The target is a bacterial JAB domain-containing protein, possibly one domain of a larger chain. The binder is a 73-residue minibinder.

Target sequence: MRVALRVPFDIQLQVIEHCRAQLPNQACGLLLFDEQGVARAVECTPNAGAWPYGFQIPPESMYQAFTAARAKGLRVQSVYHCHAVSVAVPTGRDLDRPVPPGYLYLIVSLLDPNAPELRGFLLEGSRAREVNLETGEPLQVTA

Starting binder: MTKEELREEFMRVKALYDTDPERAKREGRELLKEYKGDPTLADLMRKAIDDGDEHDARFFFQYNAGVIIQDLA

Predicted starting complex, target first:
């Protein structure tokens, strides 16, 4: 984890808009990052997972996203999915299929569609550590 | 190989990728021959590990090994 992964606001909006547009279905997809660790593109994918808790990026869509990233000089370094009816916190099911170390795990909550919430996490073993999406720095635990 | 044995092997190889990627890829190729639940997924996972791009191969294999592990549960 040498470079902090940052998600600029325009990319955050693209993710949220994709999630909102897919309701009542729970959207998912991938983010593409430049060599400086800055997200530059969103690869929206179908969600083949079992509602209400599952998400599964179809393997062909994922493979195409890697191919597209390489053609643009970018790399896939983040997955996102939507919680249509819950808060933006990883569930046990989210943690049962952890992304590899160094990937940013994004969750959008549309529990209130007029006030969407987007949060990002780094997975460390069985723990999720929240990060500030503008800086990429871990958030301090305040409790 | 039983369904449970195959599931346990995918769990082991998925974790092995974190410490010994070349061994994980070799053993993963053999396990993918045993997995009959989704031939398209198995083919794509094999292509990803044969591709040579270590970053993409690791993510693709580990994420989708998780899908297989759940399918075999």
């Amino acid at each position: 984890m040498r470079v902090a992964l940052r998600v600029p606001f325009d990319i955050q909006l693209q993710v949220i808009e994709h999630c909102r547009a897919q309701l009542p279905n729970q959207a998912c997809g991938l983010l593409l990052f430049d060599e400086q660790g800055v997200a530059r593109a969103v690869e929206c994918t179908p969600n083949a997972g079992a509602w209400p808790y599952g998400f599964q990026i179809p393997p062909e869509s994922m493979y195409q996203a890697f191919t597209a990233a390489r053609a643009k000089g970018l790399r896939v370094q983040s997955v996102y999915h939507c919680h249509a009816v819950s808060v933006a916190v990883p569930t046990g099911r989210d943690l049962d299929r952890p992304v590899p170390p160094g990937y940013l795990y994004l969750i959008v909550s549309l529990l209130d569609p007029n006030a969407p919430e987007l949060r990002g996490f780094l997975l460390e073993g069985s723990r999720a550590r929240e990060v500030n999406l503008e800086t990429g720095e871990p958030l301090q635990v305040t409790a | 190989m039983t369904k449970e044995e195959l599931r346990e092997e995918f769990m082991r190889v998925k974790a092995l990728y974190d410490t010994d990627p070349e061994r994980a890829k070799r053993e993963g190729r053999e396990l993918l021959k045993e997995y009959k639940g989704d031939p398209t997924l198995a083919d794509l996972m094999r292509k990803a590990i044969d591709d040579g791009d270590e970053h993409d191969a690791r993510f693709f294999f580990q994420y989708n090994a998780g899908v297989i592990i759940q399918d075999l549960a």

The target's site combines a helical face (P59, E60, M62, Y63, F66, R70), a strand from R75 to V79, and loops bearing Q56, I57, P98 to P101 and Y103. Every structure and outcome here is a computed prediction, and none is an assay result.

Each design makes replacements in the current lead, initially the starting binder, and they are kept only if it outranks that lead.

## Design 1

Problem: Binder F60 rests against target P59, M62, Y63 and F66. What does F60I do?

Solution: Predicted binding is weaker. I60 reaches only target F66, and binder H55 loses its hydrogen bond to target Y103. Isoleucine, branched near the backbone, may fit this helical position poorly.

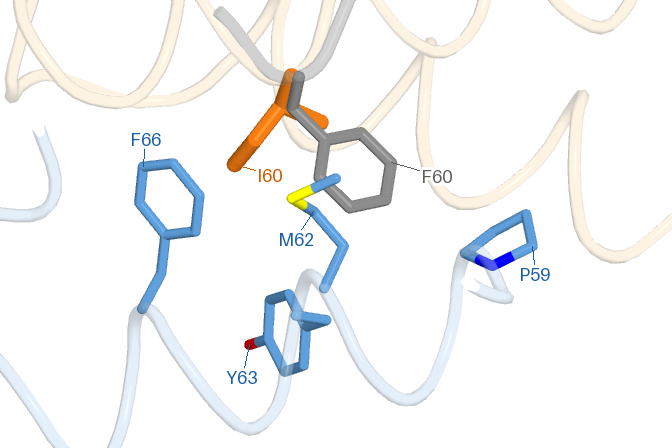
F60I beside target P59, M62, Y63 and F66, with the old side chain gray, the new one orange and target residues blue. Throughout, dashed lines are the polar contacts of just the one model drawn; a bond that most other predictions lack is treated as absent in the text.

## Design 2

Problem: Binder R58 grazes target P100 and P101, while binder F59 nestles among target M62, F66, V79, V99, P100 and Y103. How do R58E and F59M fare?

Solution: The design ranks far lower and cannot be placed reliably on the target. The charge reversal, the lost ring or both could be responsible.

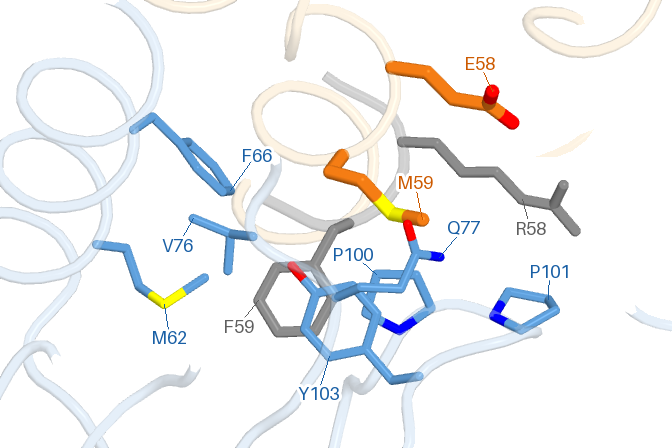
R58E and F59M near target M62, F66, P100, P101 and Y103.

## Design 3

Problem: Binder H55 hydrogen-bonds to target R75, Y103 and the V76 backbone, and touches Q77. Binder V67 meets target Q56. What follows from H55E with V67A?

Solution: This is expected to be a much weaker binder. Its placement is too uncertain to reveal contacts or implicate either replacement.

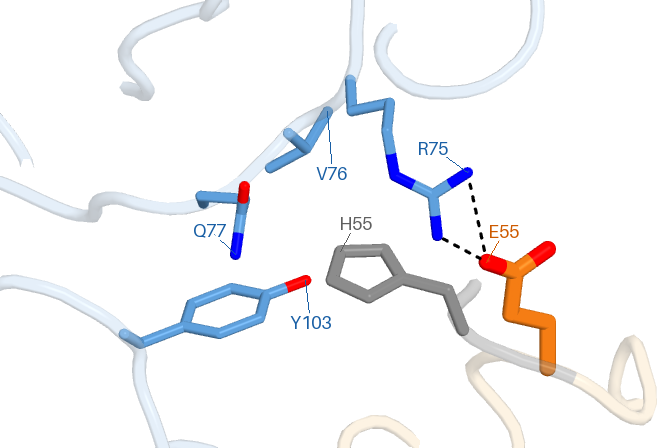
H55E with target R75, V76, Q77 and Y103.

## Design 4

Problem: Binder T40 lies against target E60. Does T40N matter?

Solution: It is predicted to be neutral. N40 hydrogen-bonds to target E60, while binder H55 loses its bond to target Y103, so gain and loss may cancel.

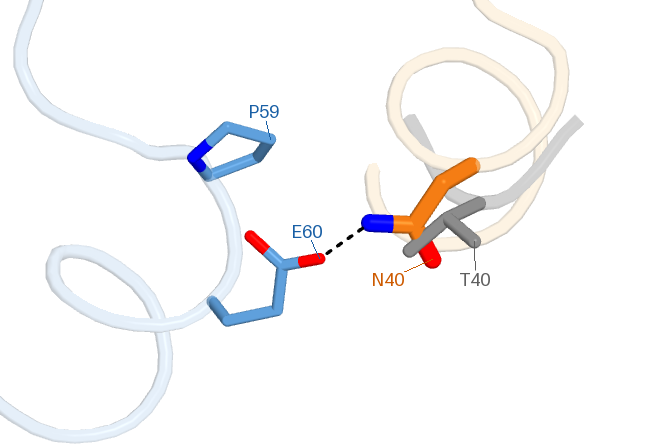
T40N beside target P59 and E60.

## Design 5

Problem: Binder Y63 touches target M62 and hydrogen-bonds to the target's I57 backbone. What if Y63F accompanies H55E, at the histidine bonded to target R75, V76 and Y103?

Solution: The ranking hardly moves. E55 merely touches target R75, but binder D56 gains a salt bridge to that arginine, and binder F63 contacts target M62, V79 and V99. These gains may offset the lost hydrogen bonds.

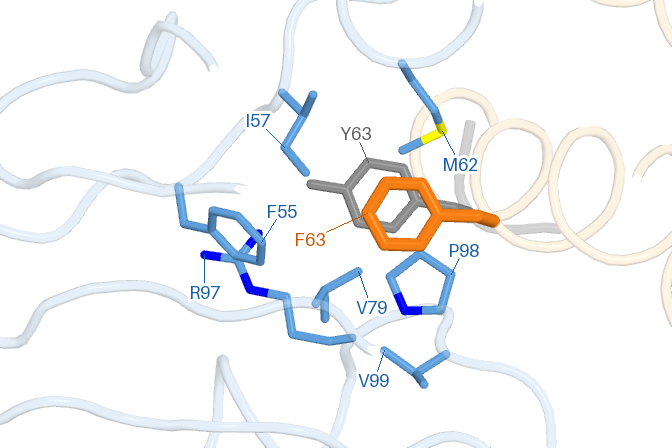
Y63F among target I57, M62, V79 and V99.

## Design 6

Problem: Binder A48 brushes target Y63, and binder F59 occupies the pocket between target F66 and P100. What do A48Y and F59Y bring?

Solution: The design ranks lower, with no dependable binding geometry. Crowding at 48 or a buried hydroxyl at 59 is conceivable, but neither is isolated.

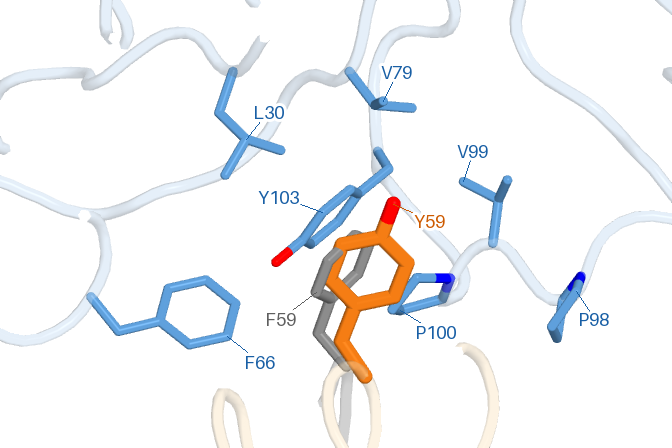
F59Y with target F66, V79, V99, P100 and Y103.

## Design 7

Problem: What does F59I alone do in that pocket, where the binder's ring also reaches target M62, V79, V99 and Y103?

Solution: Predicted binding is essentially unchanged. I59 retains only target F66, P100 and Y103, and binder H55 loses hydrogen bonds. The contacts do not explain this tolerance.

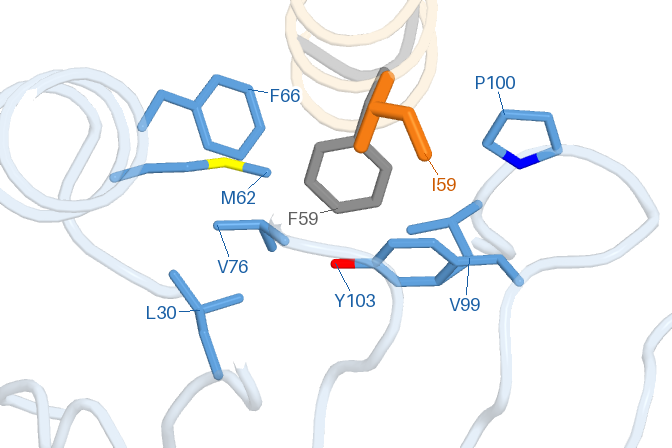
F59I among target M62, F66, P100 and Y103.

## Design 8

Problem: Binder G66 makes no lasting contact with the target. What comes of G66A?

Solution: It is predicted to be beneficial, and this design becomes the current lead. A66 touches target P98, and binder D51 gains a hydrogen bond to target Y63. Alanine probably also steadies the helix better than flexible glycine.

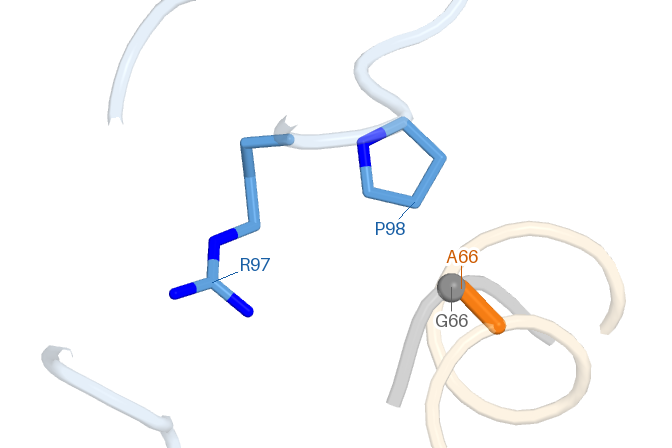
G66A beside target R97 and P98.

## Design 9

Problem: Binder H55 now touches target R75 and hydrogen-bonds to target Y103. Binder F60 covers target P59, M62, Y63 and F66. How do H55Q and F60L compare?

Solution: The design is predicted to bind more tightly, so both are carried forward. Q55 keeps target R75, and L60 keeps target M62 and F66. Binder D51 trades target Y63 for a salt bridge with target R70, and binder Q70 hydrogen-bonds to target Q56. The helix may seat better, though neither replacement can take sole credit.

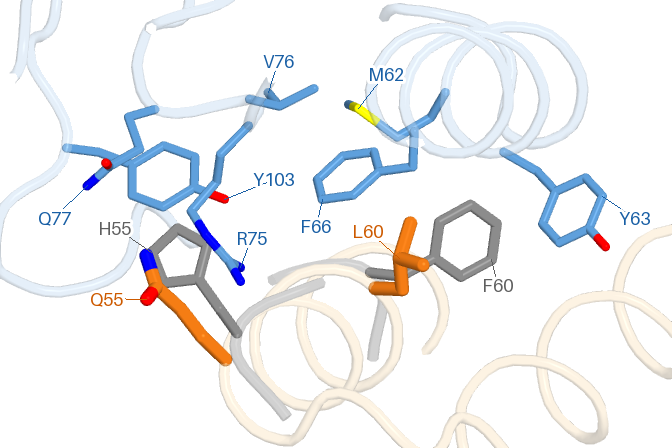
H55Q and F60L with target M62, F66, R75 and Y103.

## Design 10

Problem: Binder Q55 leans on target R75. What does Q55E change?

Solution: The design ranks about level, so Q55 stays. E55 forms a salt bridge with target R75, but binder D53 and D56 already pair with that arginine, so another acid may add little.

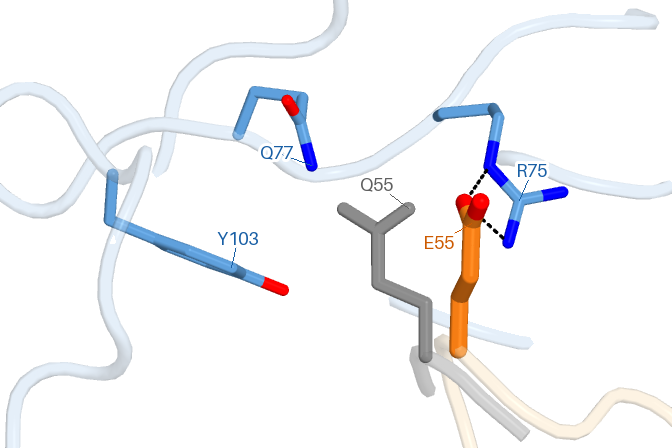
Q55E near target R75, Q77 and Y103.

## Design 11

Problem: Binder D56 touches target F66 and forms salt bridges with target R70 and R75. Binder Q70 hydrogen-bonds to target Q56. What about D56N with Q70T?

Solution: Predicted binding is far weaker, and no trustworthy arrangement emerges. Losing the charge between two arginines is a plausible cause, although Q70T may contribute.

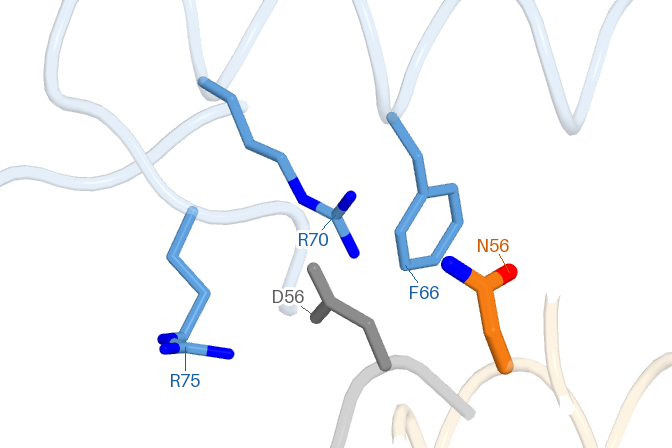
D56N, overlaid on the current lead's pose, with target F66, R70 and R75.

## Design 12

Problem: Binder L44 spans target P59, E60 and Y63, and binder D53 pairs with target R75. Where do L44N and D53N leave the design?

Solution: It ranks much lower. N44 keeps only target P59, N53 touches target R70, and target R75 loses its salt bridges to binder positions 53 and 56. Reduced nonpolar cover and lost charge pairing may both count.

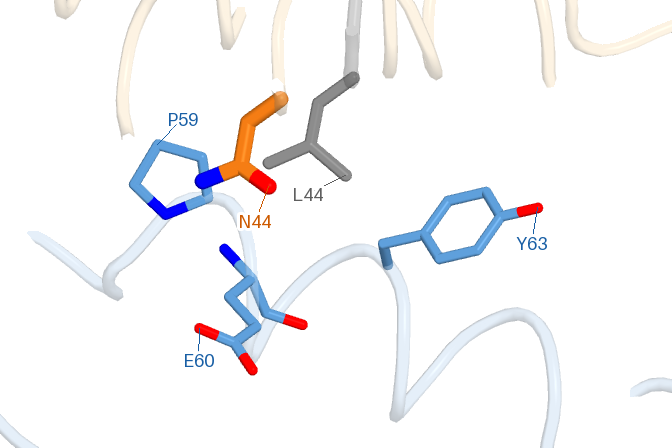
L44N beside target P59, E60 and Y63.

## Design 13

Problem: Binder Y63 touches target I57 and M62 and hydrogen-bonds to that isoleucine's backbone. What does Y63F do by itself?

Solution: It is predicted to be deleterious. F63 contacts target P59 and M62 but lacks the hydroxyl for that bond. In design 5, different neighbours and compensating contacts may have masked this cost.

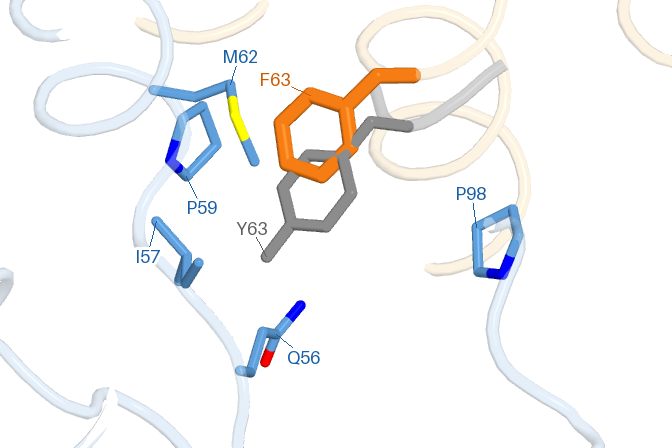
F63 replacing binder Y63, near target I57, P59 and M62.

## Design 14

Problem: Binder D56 sits against target F66, pairing with target R70 and R75. What is the effect of D56E?

Solution: A far weaker binder is expected, with its position on the target unresolved. Since the charge is preserved, aspartate's shorter reach probably matters.

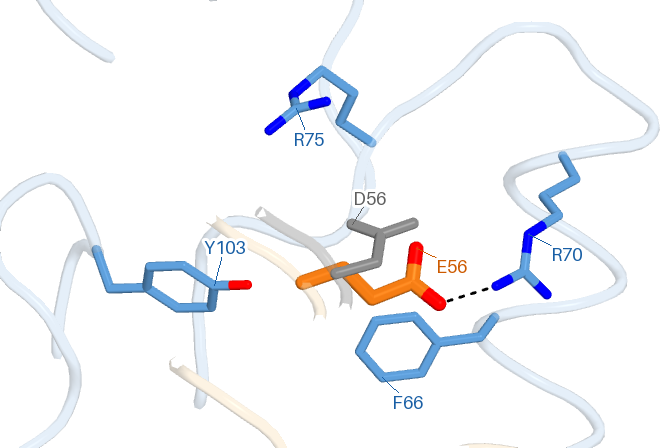
D56E with target F66, R70 and R75.

## Design 15

Problem: Binder D56 bridges target R70 and R75, while binder F59 contacts target M62, F66, P100 and Y103. How does D56F with F59V rank?

Solution: It ranks lower. F56 lies against target F66 and R70 without salt bridges, V59 reaches only target F66 and P100, and binder D53 loses target R75. Lost charge pairing and an emptier pocket could each contribute.

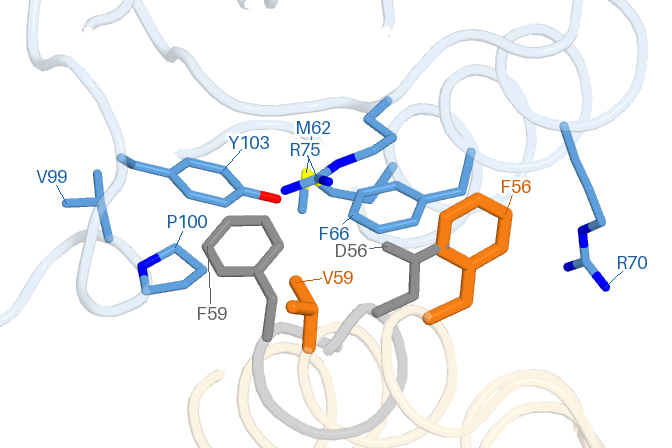
D56F and F59V among target F66, R70, R75 and P100.

## Design 16

Problem: Binder K14, on the first helix, touches target P98. What happens with K14W?

Solution: The design is predicted to bind more weakly. W14 still touches target P98, so the contacts leave the decline unexplained.

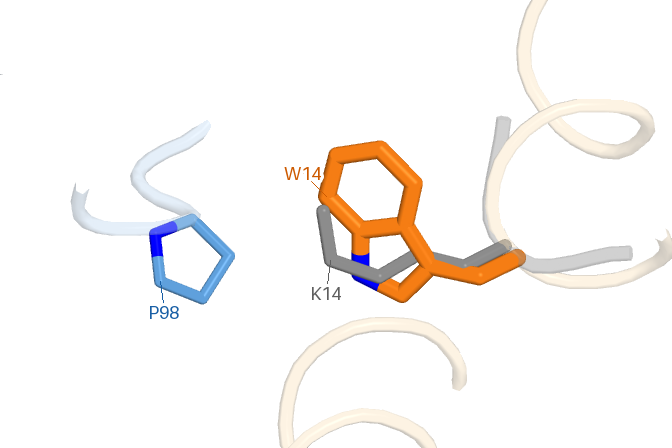
K14W beside target P98.

## Design 17

Problem: Binder D51, in a loop, pairs with target R70, and binder Q55 touches target R75. What results from D51E plus Q55E?

Solution: Predicted binding is weaker, although E51 forms a salt bridge with target R70 and E55 with target R75. Q55E alone was neutral, so suspicion falls on the longer acid at 51 or on the combination.

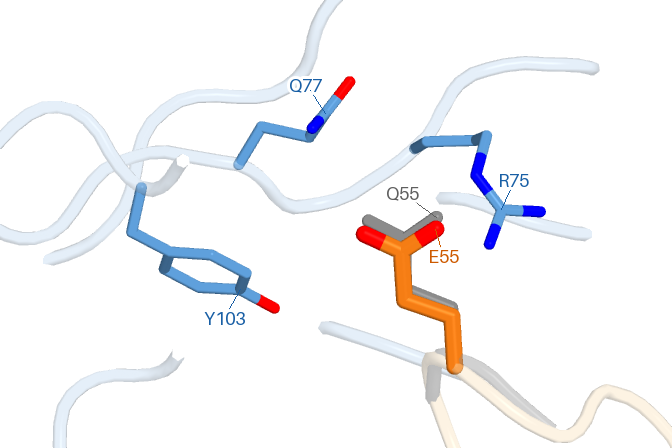
Q55E with target R75, Q77 and Y103.

## Design 18

Problem: Binder K47 rests on target Y63, and binder D56 engages target F66, R70 and R75. What do K47E and D56Y do?

Solution: The design ranks far lower and lacks a credible bound arrangement. This fits a need for aspartate at 56, though the charge reversal at 47 could also hurt.

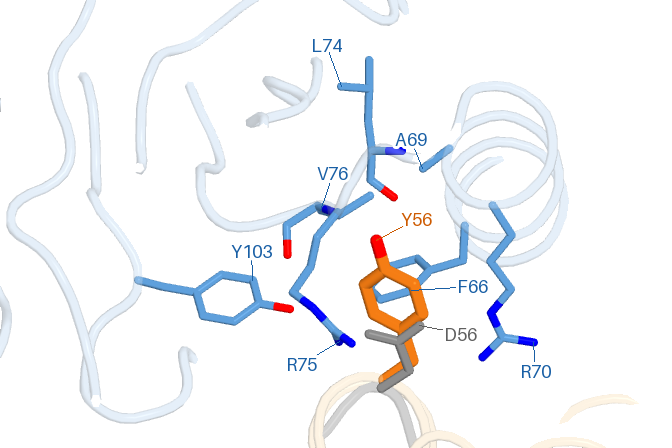
D56Y, overlaid on the current lead's pose, near target F66, R70 and R75.

## Design 19

Problem: Binder F59 contacts target M62, F66, P100 and Y103, while binder N64 only skims target P59. How do F59W and N64F fare?

Solution: The design is expected to be a stronger binder, and both are kept. W59 retains those contacts, adds target V76, Q77, S78, V79 and V99, and hydrogen-bonds to the target's P98 backbone. F64 covers target P59 and M62. Fuller nonpolar burial is the likely reason, but the two contributions cannot be separated.

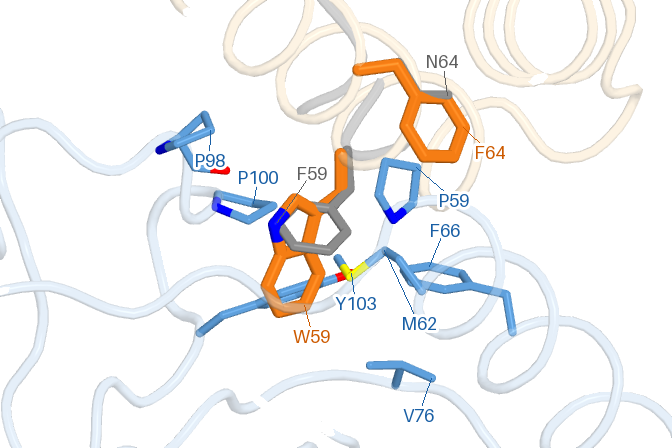
F59W and N64F among target P59, M62, F66, P98 and Y103.

## What the predictions favor

Design 19 is the best overall, carrying H55Q, F59W, F60L, N64F and G66A. It ranks far above the start, and its interface is predicted with confidence.

Final binder: MTKEELREEFMRVKALYDTDPERAKREGRELLKEYKGDPTLADLMRKAIDDGDEQDARWLFQYFAAVIIQDLA

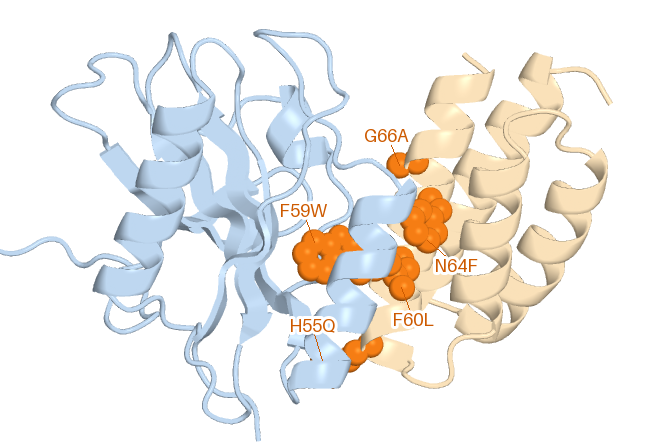
The final complex, with the target pale blue, the binder pale orange and side chains that differ from the start as orange spheres.

The predictions favor a nonpolar centre. Binder W59 fills the pocket between the target's helix, strand and proline-rich loop, while binder L44, L60 and F64 cover the helical face. Binder Y63 supplies a hydroxyl to the target's I57 backbone, and alanine is preferred to glycine at binder position 66.

At the edge, they favor short acids facing target R70 and R75: binder D51, D53 and especially D56, since every design altering it ranks lower. Binder position 55 accepts glutamine or glutamate. Replacements to avoid include D56E, F60I, K14W and, in the later lead, Y63F. An extra hydrogen bond or salt bridge does not by itself ensure stronger predicted binding.